# Fitting a nanobody to a gamma-glutamylcyclotransferase family protein

A binder at this site has to cover tyrosine rings and aliphatic side chains while accommodating the acids and arginines right beside them. Burying nonpolar surface is generally favorable, but taking water away from a charge is costly unless a partner replaces it. The site spans loops and helices of a gamma-glutamylcyclotransferase family protein from Cyanophyceae, and the binder is a nanobody.

Target sequence: MQPTTVVFVYGSLLRGGQYHSLLQGAEFLGTDSLNHIDLYSLGPYPMAVRGRNRLYGECYRIPLSLLPRLDELEDHPRVYERQWVQLDSGTFAWVYLGRPEQVQGCSLIPSGRWLVRDQSGA

Starting nanobody: QVQLQESGGGLVQAGGSLRLSCTTSGFTDDIAFVSWFRQAPGEEREFVGRINVLMGTSRYADSVKGRFTISRDNAKNTFYLQMNSLKTEDTAVYYCAALNVLGTTTYWGQGTQVTVSS

The predicted pose of the binder on its target:
């Protein structure tokens, strides 16, 4: 039995996102959310940090061996820090979060939803 | 089809600087990294550094950290390796490579020679 884990994604790995193909073989577990998280736009990609809002995204079951590839894509731990969290559904998952100083001067996305298919609708 | 072409190699004295270029064409949406490697005669190919195409952040081998910098031009079809404080051990053929998001496909350039004299 191959070991697996769960990841909660909210940016470039979402369906329709540039790097979603990394998850094409993964089991889609559904949408979910994480409370007390603010989502910011850094331009071509988002960064979520601790805050007051709610972050929305997608959950996937992935082989544990895929985590190093995700870490490299997210430049963990230098840019994003991977955190083990309990989502609003009660599901535990890995999520890549930034630090508050990294989003200073960036635009808050109050909806908590990164729109990969229509970036012009800001 | 993804194609890569290195340029800017040459002869330079130790302590000097050199900037290599990697011109890309046919870049696909699933390319996530551009990397620099080098190979000295009789040695295995050695990782030098890579840039995350989306984020613009870079990672480097310990042997070059603080001396080499990877960057991208605004047109996004050329990547650079700025090499400062060059040492004779930096002498090698330098290659750029494009890596897909899965890490399963690597597209290589032909290489450019860098020679650092004492």
């Amino acid at each position: 039995m191959q070991p697996t884990t769960v990841v909660f994604v909210y940016g470039s790995l979402l369906r329709g996102g540039q790097y979603h193909s990394l998850l094409q073989g993964a089991e889609f577990l559904g949408t979910d959310s994480l409370n007390h998280i603010d989502l910011y736009s850094l331009g071509p990609y988002p960064m979520a940090v601790r805050g007051r809002n709610r972050l929305y995204g997608e959950c996937y079951r992935i082989p544990l061996s895929l985590l190093p590839r995700l870490d490299e894509l997210e430049d963990h731990p230098r840019v994003y820090e991977r955190q083990w969290v309990q989502l609003d559904s009660g599901t535990f998952a890995w999520v890549y979060l930034g630090r508050p100083e990294q989003v200073q001067g960036c635009s808050l996305i109050p909806s908590g939803r990164w729109l990969v298919r229509d970036q012009s609708g800001a | 089809q993804v194609q890569l072409q290195e340029s800017g190699g040459g002869l330079v004295q130790a302590g000097g600087s050199l900037r290599l270029s990697c011109t890309t064409s046919g870049f696909t949406d699933d390319i996530a990294f551009v990397s620099w490697f080098r190979q000295a005669p009789g040695e295995e190919r050695e990782f030098v550094g890579r840039i995350n195409v989306l984020m613009g952040t870079s990672r480097y081998a310990d042997s070059v950290k603080g001396r080499f910098t990877i960057s991208r031009d605004n047109a996004k079809n050329t990547f650079y390796l700025q090499m400062n404080s060059l040492k004779t051990e930096d002498t090698a053929v330098y290659y750029c490579a494009a890596l897909n998001v899965l890490g399963t496909t690597t597209y290589w350039g032909q290489g450019t020679q860098v020679t650092v004299s004492s």

All three binding loops take part at the start. CDR1 meets target Q18, Y19 and E72. CDR2 sets nonpolar side chains around target Y45 and polar ones along the stretch from E72 to R78, while CDR3 reaches target Y19, L22, R69 and L73.

Every structure and outcome here comes from a computer prediction, and none from a laboratory measurement. Each design adds a mutation to the running best and is compared with it.

1. R59N, in CDR2, sends computed binding sharply down. The arginine forms a salt bridge with target D75 and a hydrogen bond to the backbone of H76. Asparagine is neutral and much shorter, so it probably cannot fill that role, though the variant's position on the target is too uncertain to tell.

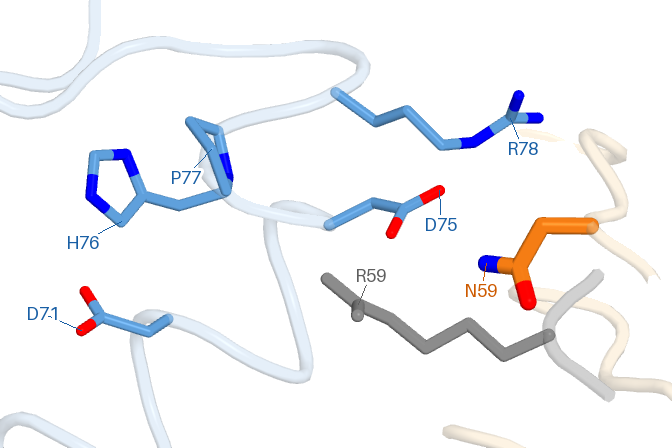
R59N near target D75, H76 and R78, with the old side chain in gray, the new one in orange and target residues in blue. These views use one predicted model apiece and draw its polar contacts as dashes; a bond that most other predictions lack is treated as absent in the text.

2. F33L, in CDR1, is expected to reduce affinity greatly. The phenylalanine rests against target E72, and with leucine the complex has no dependable predicted arrangement. A flat ring may cover the glutamate's carbon chain better than a smaller, branched group.

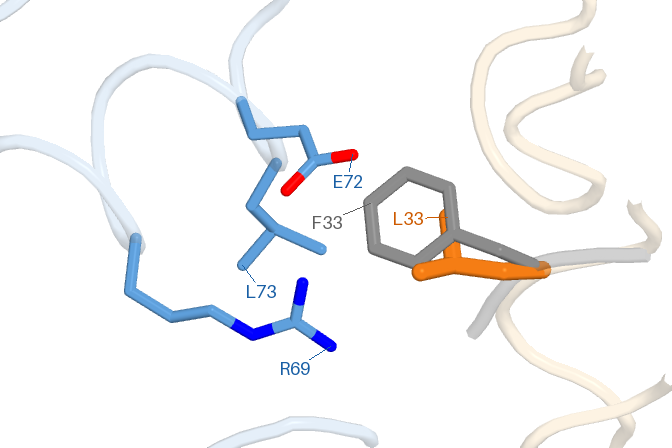
F33L, overlaid on the earlier design's pose, beside target R69, E72 and L73.

3. With F33W, computed binding falls steeply. Tryptophan keeps an aromatic ring at the position facing target E72, yet this variant cannot be placed reliably either. Taken with the leucine result, this suggests that the size and shape of phenylalanine both matter.

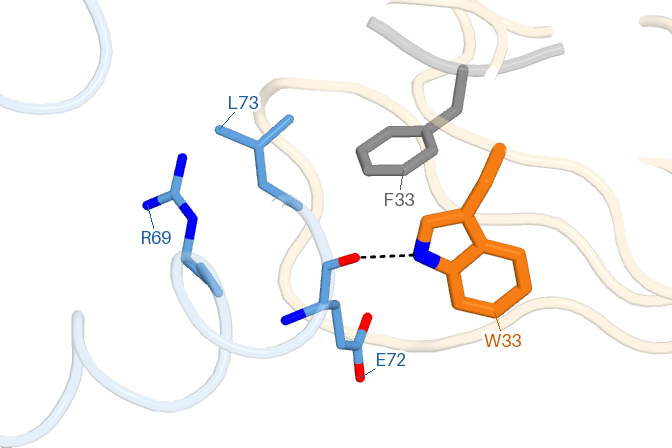
F33W shown with target R69, E72 and L73.

4. M55L, in CDR2, is expected to enhance affinity greatly, and it becomes the running best. Leucine nestles against target Y45, E74, V79 and Y80, just as methionine does, so the contact partners alone do not explain the gain. It may fit this largely nonpolar pocket more snugly, and with fewer rotatable bonds it has less freedom to lose on burial.

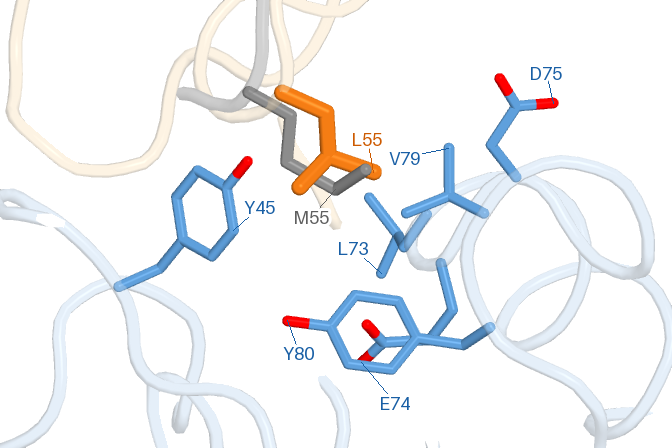
M55L among target Y45, E74, V79 and Y80.

5. L55P takes computed binding far down. Where leucine sits among target Y45, E74, V79 and Y80, proline yields no trustworthy complex. Its ring has little reach, restricts the backbone and removes an amide hydrogen, so it could both empty the pocket and distort CDR2.

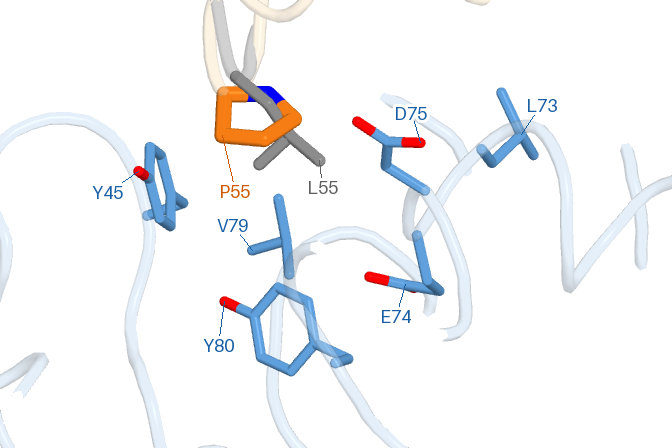
L55P, overlaid on the earlier design's pose, with target Y45, E74, V79 and Y80.

6. L55Y is expected to reduce affinity. Tyrosine still touches target Y45, E74 and Y80 and adds a hydrogen bond to E74, but the contact with V79 disappears. The new polar interaction apparently does not make up for the poorer fit of a long, flat side chain.

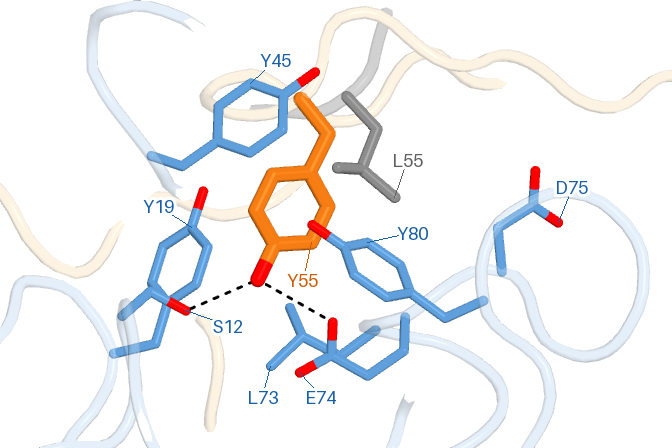
L55Y with target Y19, Y45, E74 and Y80 around it.

7. N52E, in CDR2, brings a large drop in computed binding. The asparagine hydrogen-bonds to the backbone of target L73, while the variant has no reliable placement. Charged glutamate cannot donate such a bond, and it may also be repelled by target E72, E74 and D75.

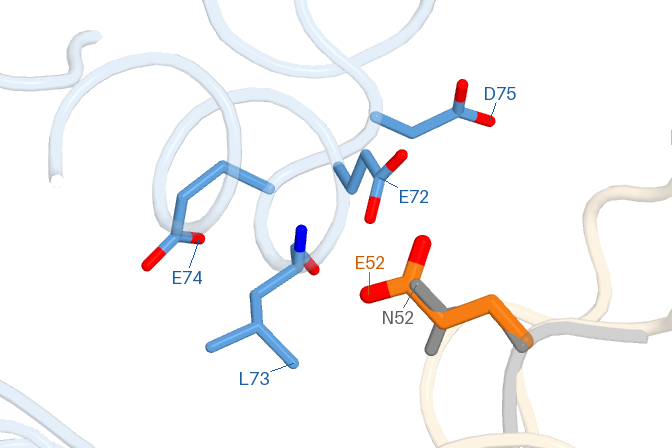
N52E, overlaid on the earlier design's pose, next to target E72, L73, E74 and D75.

8. After L54V, in CDR2, computed binding goes down. Leucine spans target Y19, P44 and Y45, whereas the shorter valine reaches only the tyrosines. Elsewhere, binder F33 loses a contact with target L73, and binder L102 gains a backbone hydrogen bond to target R69. The lost nonpolar coverage seems to weigh more.

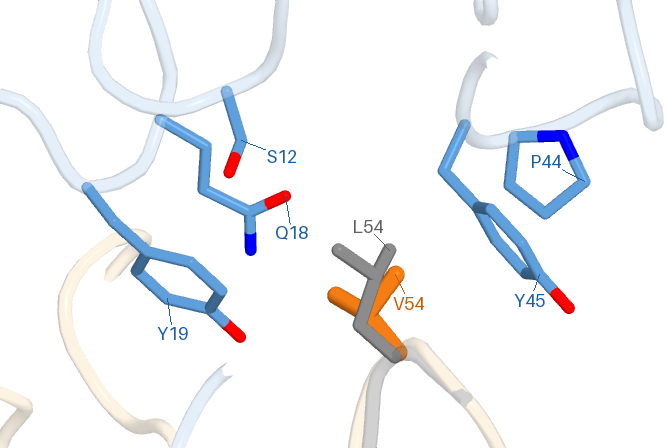
L54V facing target Y19, P44 and Y45.

9. N52R is expected to cut affinity severely. A positive charge might seem suited to this acidic stretch, but replacing the asparagine that bonds to target L73's backbone again leaves the complex uncertain. Since both charges fare badly, the position probably calls for a compact, neutral hydrogen-bonding group.

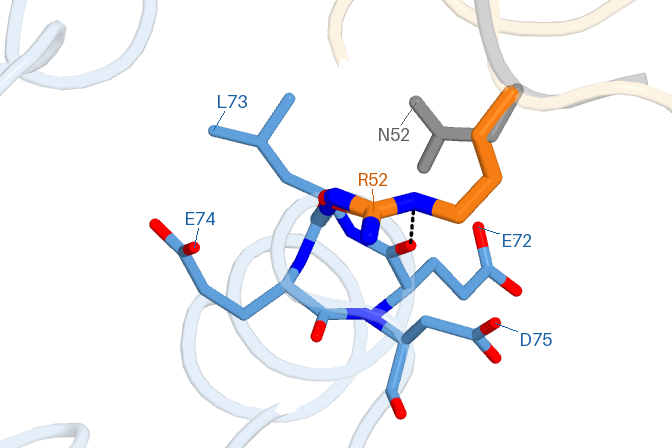
N52R alongside target E72, L73, E74 and D75.

10. N100W, in CDR3, lowers computed binding. In the running best, the asparagine has no consistent contact with the target, and tryptophan only grazes target R69. The contacts say little about the loss, although a large ring with almost nothing to cover has little to offer.

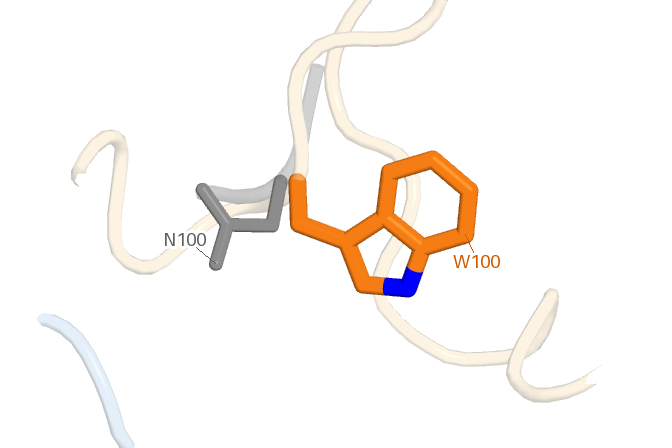
N100W, with no target residue near enough to be drawn.

11. V101T, in CDR3, is expected to weaken affinity. Valine lies against a nonpolar patch formed by target Y19, L22 and L73. Threonine keeps only Y19 of these, though its backbone hydrogen-bonds to target R69. The side chains are similar in shape, so trading a methyl for a hydroxyl on this greasy surface is the likely cost.

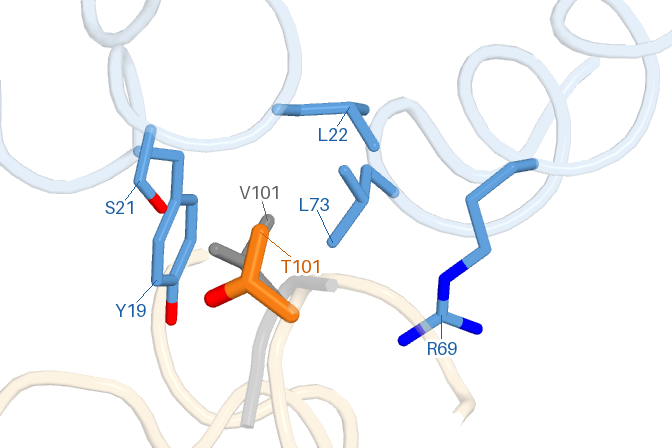
V101T near target Y19, L22, R69 and L73.

12. With G103L, in CDR3, computed binding declines. Glycine only brushes target R69, and leucine makes fuller contact with it, but binder A32 loses its contact with target Y19. The added bulk, or the loss of glycine's flexibility, may shift how the loops sit.

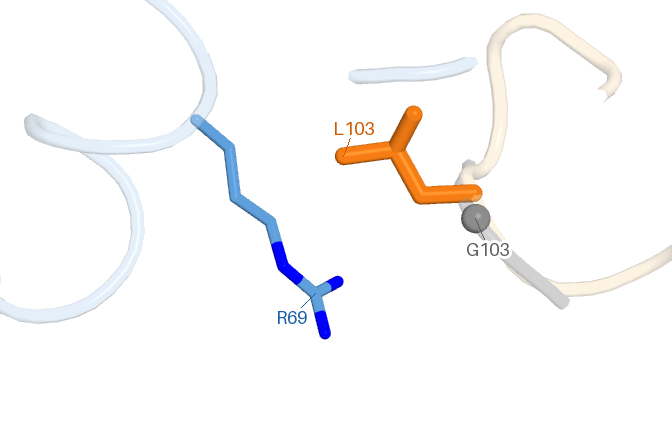
G103L beside target R69.

13. N100Y is expected to reduce affinity. Unlike the asparagine it replaces, tyrosine makes a backbone hydrogen bond to target R69, and binder V101 gains one too. Meanwhile binder A32 parts from target Y19. With tryptophan also unfavorable, a bulky aromatic side chain seems hard to accommodate here.

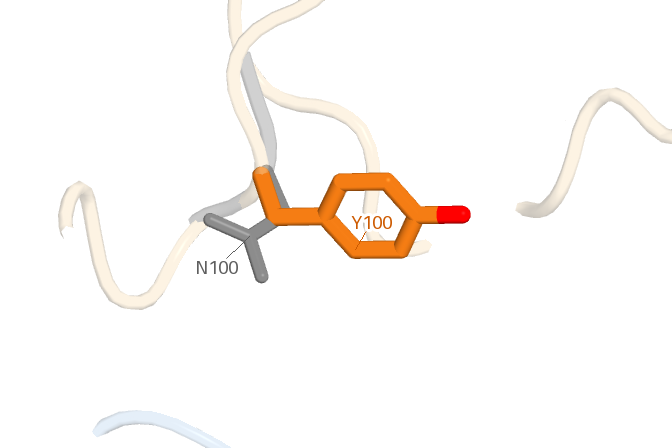
N100Y, with no target residue within drawing distance.

14. L99E, in CDR3, raises computed binding and joins M55L in the running best. Leucine hardly reaches target R69, whereas glutamate forms a salt bridge with it. The backbones of binder N100 and V101 also gain hydrogen bonds to that arginine, suggesting that the charge pair holds it where the loop can engage it.

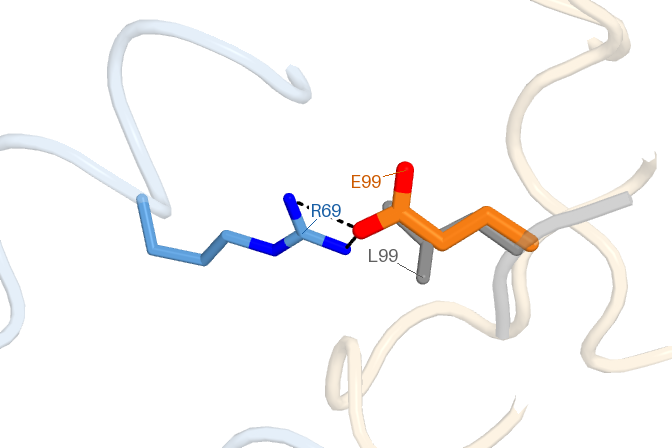
L99E next to target R69.

15. L102P, in CDR3, moves computed binding down. Proline keeps leucine's contact with target L22, but binder V101 loses its backbone bond to target R69, and binder R50 no longer lies against target E72. Binder N52 gains a hydrogen bond to that glutamate's backbone. Proline's rigidity may reshape CDR3, with effects that spread across the interface.

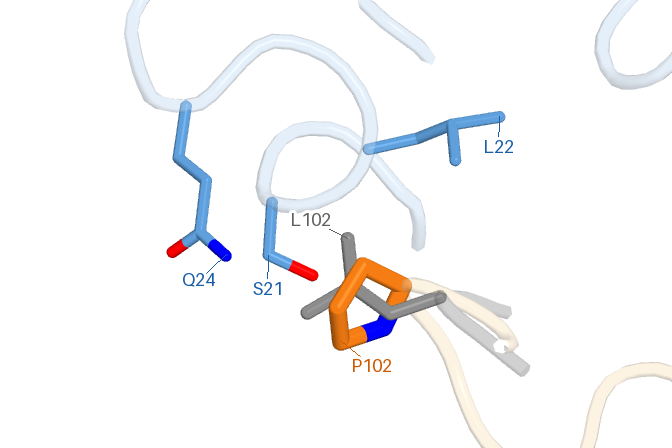
L102P shown with target S21, L22 and Q24.

16. V101Y is expected to lower affinity. Tyrosine retains the contact with target Y19 and the backbone bond to R69 but gives up L22 and L73, and binder L54 loses touch with target P44. Like threonine, it covers less of the patch than valine, which points to a need for a small, nonpolar side chain.

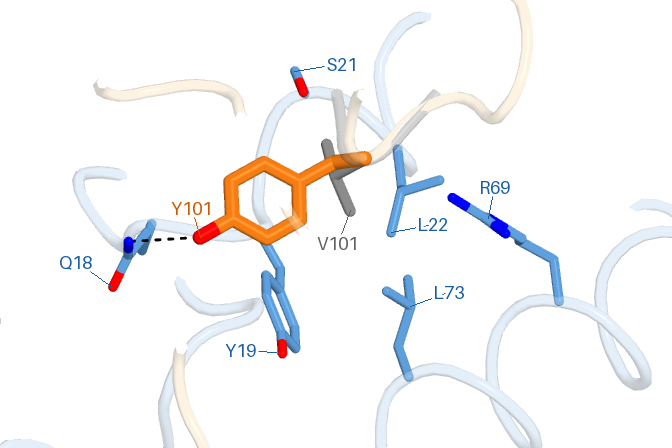
V101Y among target Y19, L22, R69 and L73.

17. With L55S, computed binding plunges. Serine touches only target Y45, abandoning E74, V79 and Y80, and binder T57 loses its hydrogen bond to target D75. A small polar group probably leaves the pocket underfilled and loosens the neighboring part of CDR2.

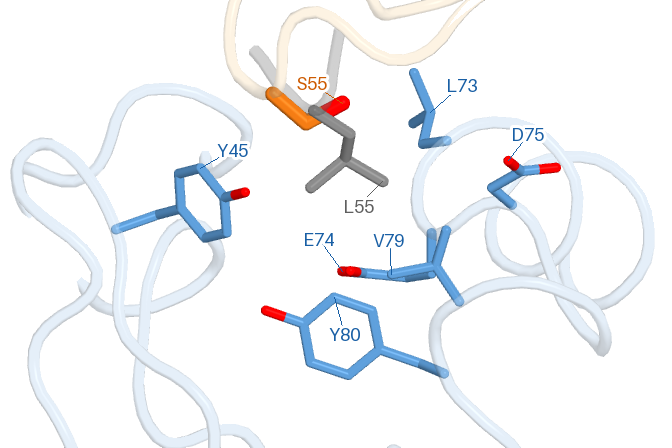
L55S near target Y45, E74, D75, V79 and Y80.

18. S58T, in CDR2, leaves computed binding essentially unchanged, so serine stays. Both residues hydrogen-bond to target R78 through their backbone, which likely explains why an extra methyl on the side chain matters so little.

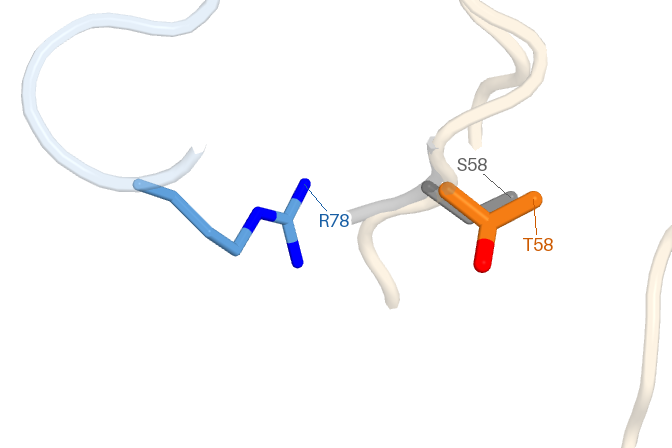
S58T beside target R78.

19. R50S, in CDR2, is expected to leave affinity about the same and is not carried forward. Arginine lies against target E72 and forms a salt bridge with it, but also sits close to the positive target R69. Serine makes no lasting contact. Binder R59 also loses both its salt bridge to target D75 and its closeness to the like-charged target R78. Lost attraction and relieved repulsion may roughly cancel.

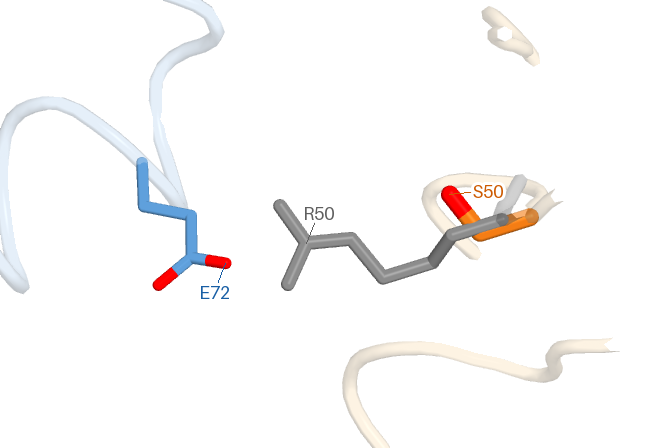
R50S facing target E72.

The best design overall is M55L+L99E. Its computed binding is far above that of the start, and its interface is predicted with confidence.

Final nanobody: QVQLQESGGGLVQAGGSLRLSCTTSGFTDDIAFVSWFRQAPGEEREFVGRINVLLGTSRYADSVKGRFTISRDNAKNTFYLQMNSLKTEDTAVYYCAAENVLGTTTYWGQGTQVTVSS

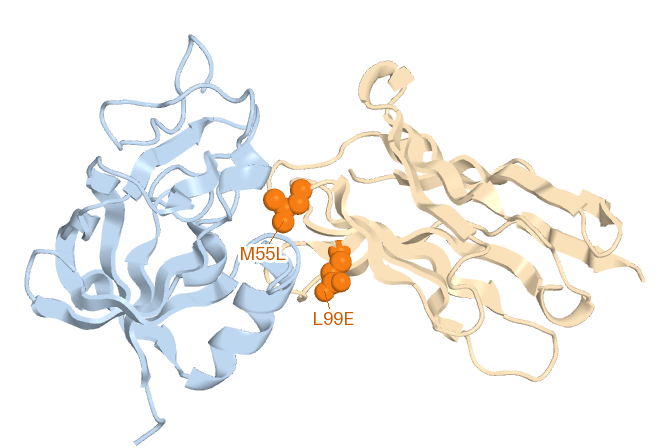
The whole final complex, with the target in pale blue, the binder in pale orange and the side chains changed by M55L+L99E as orange spheres.

## What this target wants from a binder

The predictions favor aliphatic side chains sized to each nonpolar patch. Binder position 55 does best with leucine against target Y45, E74, V79 and Y80, ahead of methionine, tyrosine, serine and proline. Leucine at binder position 54 spans target Y19, P44 and Y45, and valine at 101 suits the surface formed by target Y19, L22 and L73.

Around those patches, they favor closely matched partners: binder E99 for target R69, binder R59 for target D75, the neutral amide of binder N52 for the backbone of target L73, and the phenyl ring of binder F33 against target E72. Not every salt bridge brings a net predicted benefit, since binder position 50, which has a like charge nearby, does about as well with serine as with arginine. Binder position 58 works through its backbone and accepts serine or threonine.

In the binder, the predictions argue against a charge at 52, leucine or tryptophan at 33, proline at 55 or 102, large aromatics at 100 or 101, and leucine in place of glycine at 103. They also discourage trading nonpolar contact for an extra hydrogen bond, an exchange that repeatedly accompanies lower computed binding at this site.